Student: The target is 2-hydroxychromene-2-carboxylate isomerase from Pseudomonadota: MAALEFWFDFGSNYSYLSAMRIEALAREKQVPVIWKPFLLGVVFKALGWETSPFILQKLKGDYMWRDMARQCEKYGLPWRQPGTFPRTALLPMRVALIGADQGWIAPFARSMMTMNFAEDRDIDNLEAVSEALEGLGLNARATLALALTQDNKLRLRRQTEQAQALKLFGAPSFLSGGELFWGNDRLDDALAHAAASRR

The starting nanobody is: QVQLVESGGGMVQPGGSLRLSCAASGFKLKLFVMHWVRRAPGKGPEWVSTIYYGDRKTSYADSVEGRFTISRDNAKNTLYLQMNSLKPEDTALYYCAKSSFAGDDDRYDYWGQGTQVTVSS

Predicted starting complex, target first:
Amino acid sequence: MAALEFWFDFGSNYSYLSAMRIEALAREKQVPVIWKPFLLGVVFKALGWETSPFILQKLKGDYMWRDMARQCEKYGLPWRQPGTFPRTALLPMRVALIGADQGWIAPFARSMMTMNFAEDRDIDNLEAVSEALEGLGLNARATLALALTQDNKLRLRRQTEQAQALKLFGAPSFLSGGELFWGNDRLDDALAHAAASRR
Amino acid sequence: QVQLVESGGGMVQPGGSLRLSCAASGFKLKLFVMHWVRRAPGKGPEWVSTIYYGDRKTSYADSVEGRFTISRDNAKNTLYLQMNSLKPEDTALYYCAKSSFAGDDDRYDYWGQGTQVTVSS
């Protein structure tokens, strides 16, 4: 069974579109999804960017915000344009790794993405993360303690280095049998490729 | 070459005011999230205030909220911190800092040299 790797950062607005849709779409095609948190900002910095490309190129940034509103309307997703940008999400990203280990990363990610892009909330703090964890019926204090260990911090760094080694340059990104698909508008293609890889 | 130069520090009595400036060169200040950070004698760095891209939002540490105002003049490429109702606890070396975009543990890419603020009776 070929799995689809979904590489994302909670600060990535286009990753919101994929994060909210991927589980239903993948289930329909019987494609397993492996959720892969990585720090997009680290990847961008290594590629020579000092800030988001959407900030550096104002016309493209303005277009991106209008495109996000259109895509959210198309998919029936709630949307509130962020009052601050770019958005860091280091703590939620560290917690997401624990969720991958324990099997709750997908609903946690949907909660974090909803807070960030539907409610325009700062998610890179203990209060927001605890709220999402408690909403899942989890022990927030214990989970945060695991997420903040040096071992887990190193895991996120290593996974971000893996993203660089796999030549990822943006988010969301999808890997199907080593084939890279970049962007929410390639999610359906990536799932079709993974489904076709039944040999 | 990126450079941040703070000025406007000095000695002031409790209850007084100061305005700090940070002249930026080598980058356009308006494109970045910028911070004021301070270091009191014998202490580590303490975040004071942030101004976000587009100047639409600012944030402050609890200890200074209501007393300090961060702003910038994008035409002059200069960041400001207006400090009112100063207290002895505000005594510190104040730094202007450019936010790191990476979103990892390195919160700041560049720092200025700092400007000393001393509040004493």

Tutor: All structures and binding changes here are computed predictions, not laboratory measurements.

Student: Numbering sequentially along each chain, does the binder replacement S100F damage binding?

Tutor: It does; predicted binding suffers, and the starting design stays the current lead. This puts a large ring in CDR3, the third binding loop. Neither version docks reliably, so contacts cannot explain the loss.

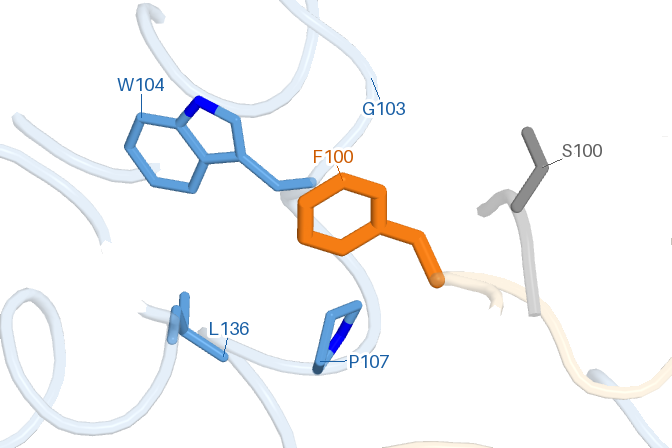
S100F near target G103, W104, P107 and L136, with the old binder overlaid on the new pose, the old side chain gray, the new one orange and target residues blue. Here and below, any dashes link polar atoms that lie close in one sampled model; some don't hold up in repeat predictions, and the text doesn't count them.

Student: What is the expected consequence of F32E+Y52S+F101S+A102M?

Tutor: Decline. Each binding loop loses an aromatic ring, possibly removing useful packing surface, but this design has no trustworthy placement either.

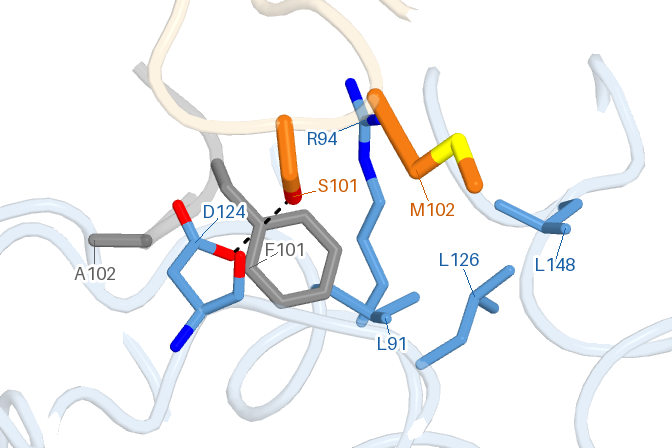
F101S and A102M near target L91, R94, D124, L126 and L148, with the old binder overlaid on the new pose.

Student: Does Y53L+K98R+D104F+D109F make a better or a worse binder?

Tutor: A worse one, by prediction. CDR2 loses a ring, while CDR3 trades lysine for arginine and two acids for phenylalanines. The added hydrophobic surface still leaves the docking uncertain.

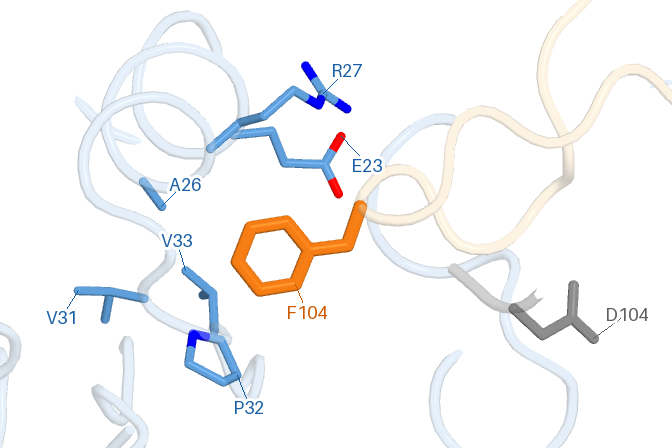
D104F near target E23, A26, R27 and V33, with the old binder overlaid on the new pose.

Student: Is L31F+A102G worse at binding than the current lead?

Tutor: Yes, it is modelled as worse. A CDR1 side chain grows and a CDR3 methyl group disappears, with no dependable interface to show why that hurts.

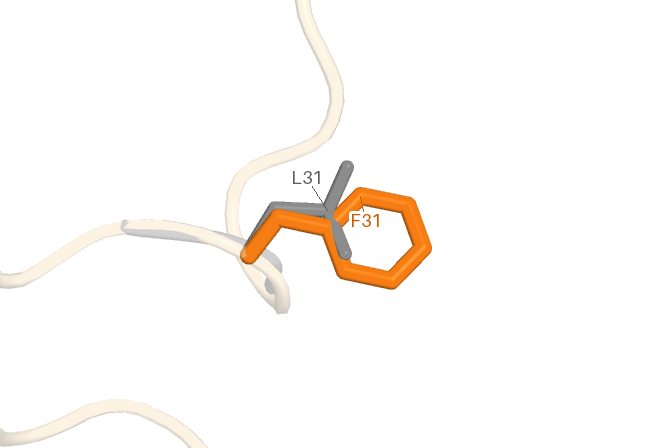
L31F, with the old binder overlaid on the new pose and no target residue close enough to draw.

Student: Does G103S+D104Y damage binding?

Tutor: It doesn't; predicted binding improves greatly, and this becomes the current lead. The previously unsettled binder now has a definite site. In CDR3, Y104 rests against target L39, V42, R157 and T160, and its backbone hydrogen-bonds to target R94. Binder S103 only grazes target L39, V42 and L90. A ring plausibly suits that partly hydrophobic, largely helical patch better than a charged aspartate, while serine may restrain the loop. Because they arrive together, neither gets sole credit.

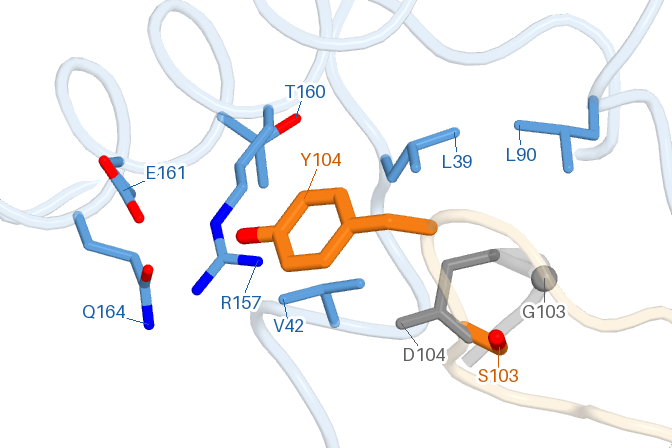
G103S and D104Y near target L39, V42, L90, R157 and T160.

Student: How would you sum up F32R+K57R+A102E+Y104D?

Tutor: A steep predicted decline. In the lead, binder F32 meets target E50 and T51, binder K57 meets target T84, and binder A102 lies against target G41, V42 and K45. Changing these along with Y104 leaves no reliable docking. Losing the tyrosine ring and adding acids beside target V42 are plausible causes, though neither is isolated.

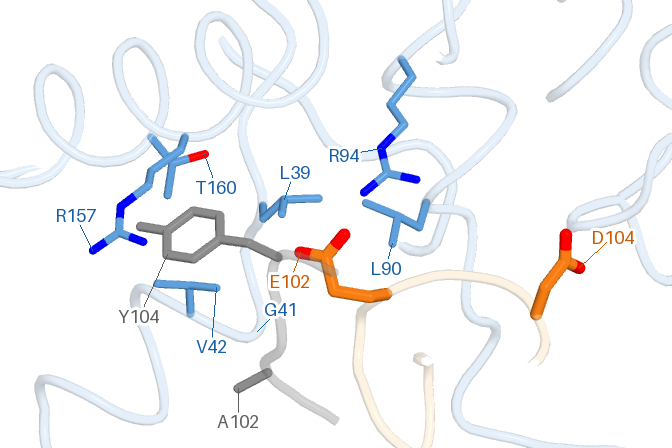
Y104D and A102E overlaid on the earlier pose, near target L39, G41, V42, R94 and R157.

Student: Does S103W+Y104W give a better or a worse binder?

Tutor: A far worse binder is predicted. The light touch of binder S103 and the packing of Y104 give way to an uncertain placement. Adjacent tryptophans may be too bulky for the surface around target L39 and V42.

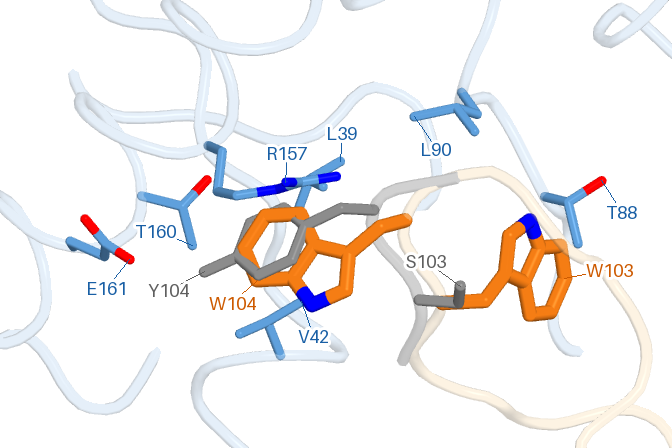
S103W and Y104W near target L39, V42, T88, L90 and R157.

Student: Is K57G+S100F+S103L+D105I worse than the current lead?

Tutor: Yes, far worse in the prediction. It removes the binder K57 side chain that meets target T84, and the binder D105 charge that forms a salt bridge with target R94. CDR3 becomes much greasier, and the binder no longer settles convincingly. Any of the replacements could contribute.

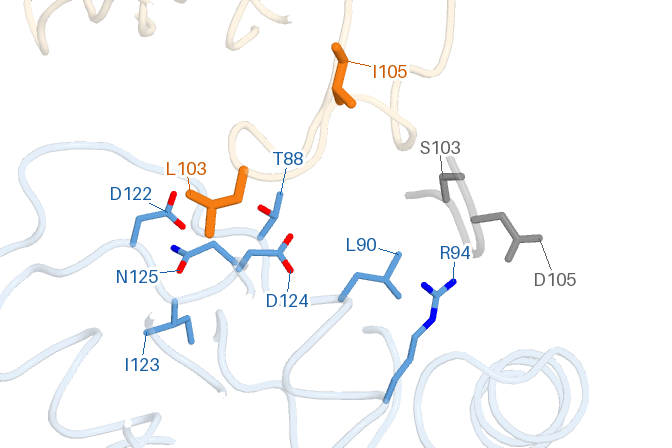
S103L and D105I overlaid on the earlier pose, near target T88, L90, R94 and D124.

Student: Does S100F alone damage binding in the current lead?

Tutor: It does; computed binding suffers badly. Binder S100 has no lasting target contact to lose, yet phenylalanine leaves the docking unreliable. Perhaps the loop, in this sequence, cannot accommodate the ring.

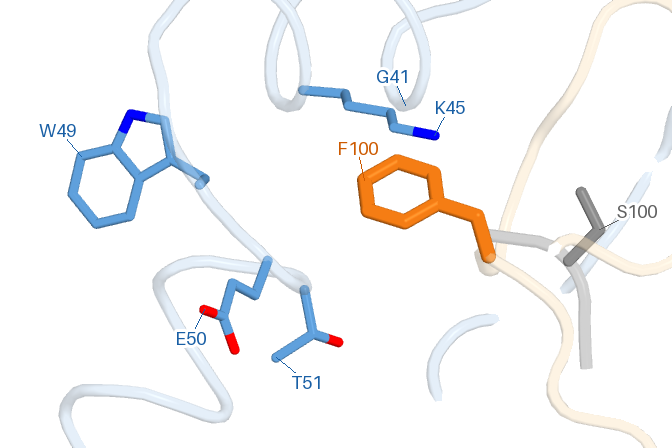
S100F near target G41, K45, W49, E50 and T51.

Student: Briefly, what is the consequence of L31Y?

Tutor: A large predicted decline. L31, in CDR1, sits against target I55, a natural pairing of aliphatic side chains. With tyrosine there is no dependable placement, suggesting that its size or polar hydroxyl fits poorly.

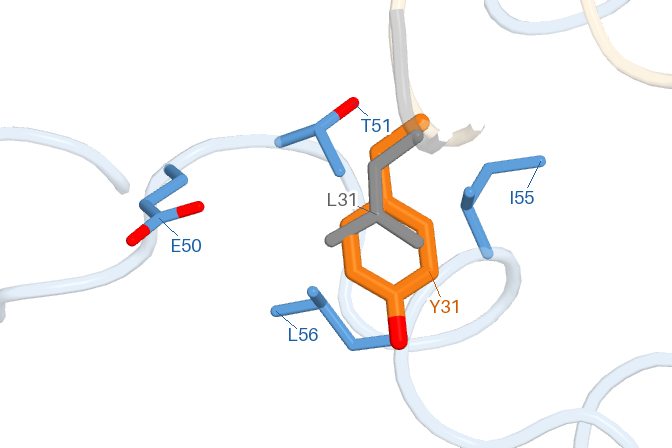
L31Y near target E50, T51, I55 and L56.

Student: Could you assess whether A102Q makes a better or a worse binder?

Tutor: A much worse one, as modelled. The methyl of binder A102 lies against target G41, V42 and K45, and glutamine leaves no clear binding arrangement. The loop probably runs too close to that helix for a long side chain.

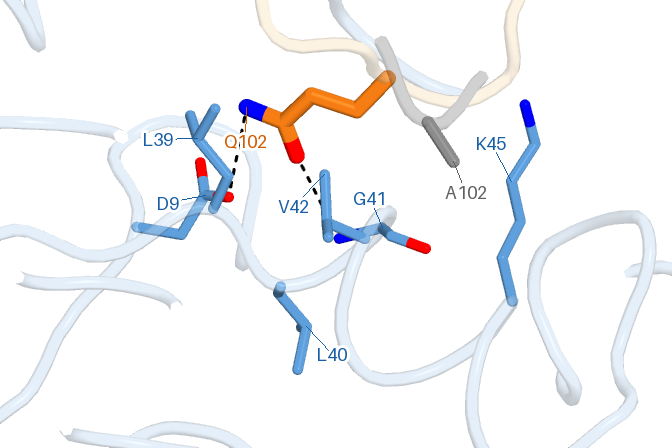
A102Q near target D9, L39, L40, G41, V42 and K45.

Student: Is Y53I worse at binding than the current lead?

Tutor: Yes, it is predicted to be worse. At this CDR2 position, isoleucine touches target I55 just as tyrosine does, but binder L31 loses its own contact with I55. The ring may help position the neighbouring loop.

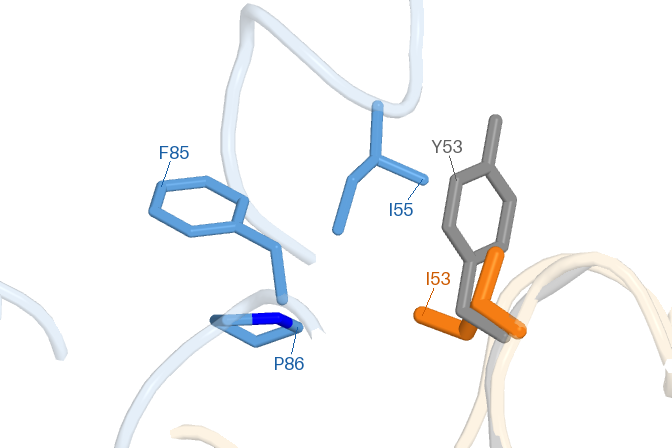
Y53I near target I55, F85 and P86.

Student: Does R56G+R107D harm binding?

Tutor: It does; expected binding falls sharply. Neither binder R56 in CDR2 nor R107 in CDR3 holds a consistent target contact, so lost contacts do not explain why the docking becomes doubtful. Repulsion between the new aspartate and target D124 is one possibility.

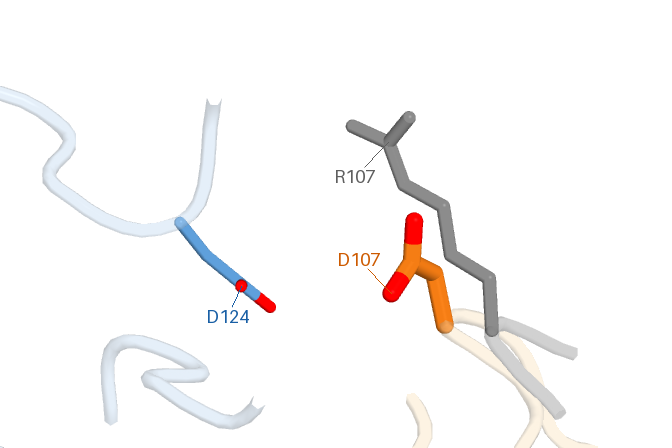
R107D near target D124.

Student: What is the short verdict on L31Y+S103G?

Tutor: A severe predicted decline. Binder L31's contact with target I55 and binder S103's glancing contacts give way to an unresolved placement. L31Y is already very harmful alone, so this says little about S103G.

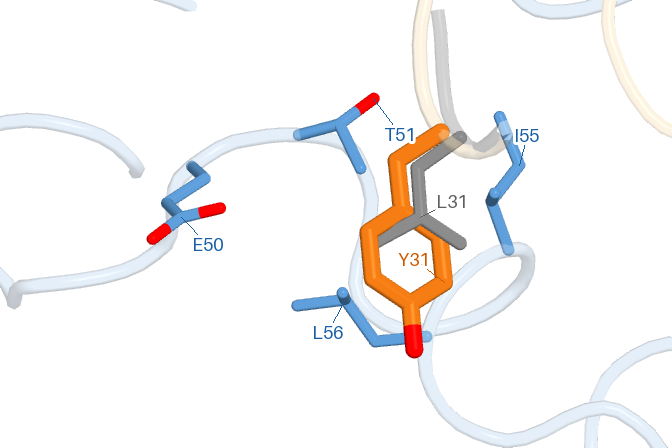
L31Y near target E50, T51, I55 and L56.

Student: Does A102G turn this into a better or a worse binder?

Tutor: A better binder, by prediction, and it becomes the current lead, keeping G103S+D104Y. Glycine only brushes target G41, V42 and K45, where alanine sits firmly, and binder F101 loses its contact with target P86. Added contact therefore cannot explain the gain. Glycine may relieve crowding or permit a better backbone turn, which would fit glutamine's poor showing.

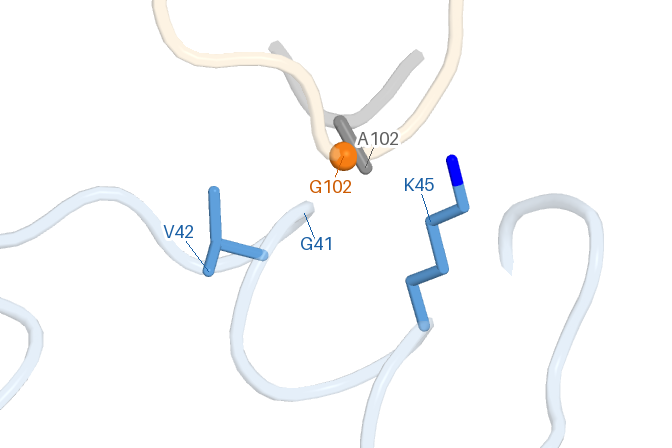
A102G near target G41, V42 and K45.

Student: Is Y52S+R56G+S100F+R107K worse than the current lead?

Tutor: No, it is predicted to be far better, and all four replacements carry forward. The binder shifts on the target. In CDR2, Y52's contact with target T84 gives way to a hydrogen bond from binder S52 to the backbone of target F85. Binder G56, like the arginine before it, makes no persistent contact.

In CDR3, two previously idle positions engage. F100 nestles against target F44, T51 and P86, a largely nonpolar surface suited to a ring. K107 lies along target T88 and D124 and hydrogen-bonds to the latter's backbone, placing a positive charge near an acid.

Elsewhere, binder L31 gains target L56, binder V33 gains target T84, and binder Y53 hydrogen-bonds to target W65. Binder K57 leaves target T84, and binder F101 leaves target E50 and T51.

S100F hurts alone in earlier backgrounds, so its fit here probably depends on its companions or on G102. Shrinking binder residue 52 might allow the shift, but no design isolates that.

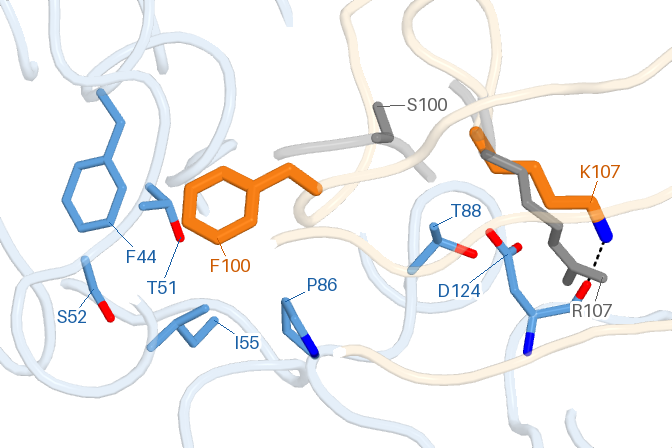
S100F and R107K near target F44, T51, P86, T88 and D124, with the old binder overlaid on the new pose.

Student: Does S52D damage binding?

Tutor: It does; modelled binding suffers greatly. Binder D52 keeps the hydrogen bond to the backbone of target F85 and adds contact with target G83 and T84, so the contacts alone do not explain it. Partly burying a charge without a compensating partner may cost more than the packing returns.

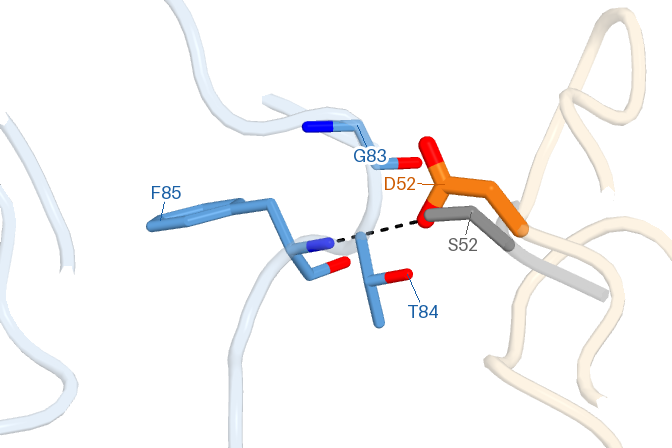
S52D near target G83, T84 and F85.

Student: In brief, what follows from V33A+F101R+G102M+Y104R?

Tutor: A large predicted decline. Binder residue 33 loses target T84, and CDR3 moves to a different site. Whereas binder F101 sits against target G11, L40, G41 and P86, R101 merely skims target E23 and G103. Binder residue 102 trades light contact with target G41, V42 and T88 for packing against target A24 and a backbone hydrogen bond to target R27. Binder R104 leaves the tyrosine's patch and lands near that same R27, positive beside positive. The original site probably disfavors both the charges and the bulk at 102.

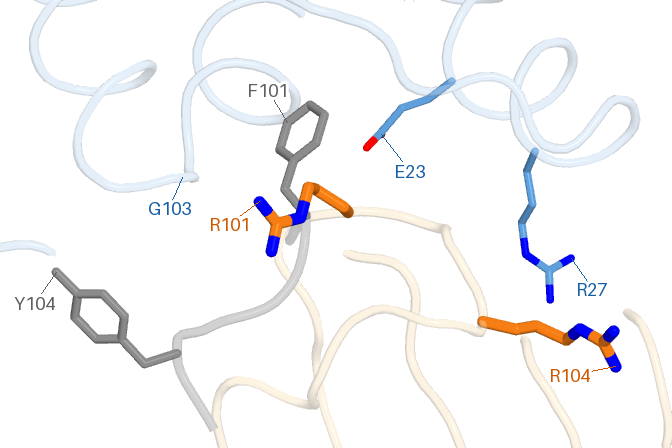
F101R and Y104R near target E23, R27 and G103, with the old binder overlaid on the new pose.

Student: Which design is best overall?

Tutor: The one carrying Y52S+R56G+S100F+A102G+G103S+D104Y+R107K, with a confidently modelled interface and far better predicted binding than the start: QVQLVESGGGMVQPGGSLRLSCAASGFKLKLFVMHWVRRAPGKGPEWVSTISYGDGKTSYADSVEGRFTISRDNAKNTLYLQMNSLKPEDTALYYCAKSFFGSYDDKYDYWGQGTQVTVSS

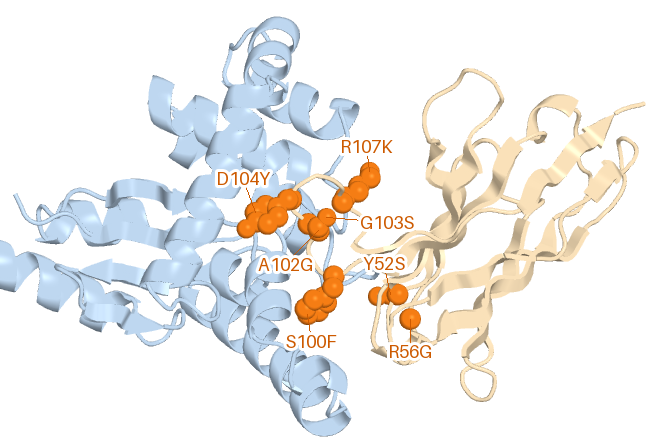
The final complex, with the target pale blue, the binder pale orange and side chains that differ from the start as orange spheres.

Student: What does this target want from a binder?

Tutor: The predictions favor an aromatic CDR3 covering the target's nonpolar patches: F100 against target F44, T51 and P86, F101 against target G11, L40, G41 and P86, and Y104 against target L39, V42, R157 and T160. Between those rings they favor small residues, glycine at 102 and serine at 103. Hydrogen bonds complete the fit, from the Y104 backbone to target R94, binder K107 to the backbone of target D124, and binder Y110 to target K45.

In the other loops, they favor leucine at 31 against target I55 and L56, a small neutral serine at 52 bonding to the backbone of target F85, and tyrosine at 53 reaching target I55, F85 and W65. Binder F32, V33 and K57 add packing, though none is tested alone.

They argue against tyrosine at binder position 31, aspartate at 52, isoleucine at 53 and a long side chain at 102. Combined replacements also caution against bulk at 103, charge at 104 and an acid at 107. Phenylalanine at 100 is favored only in company, so it is best kept together with the replacements that accompany it in the final design.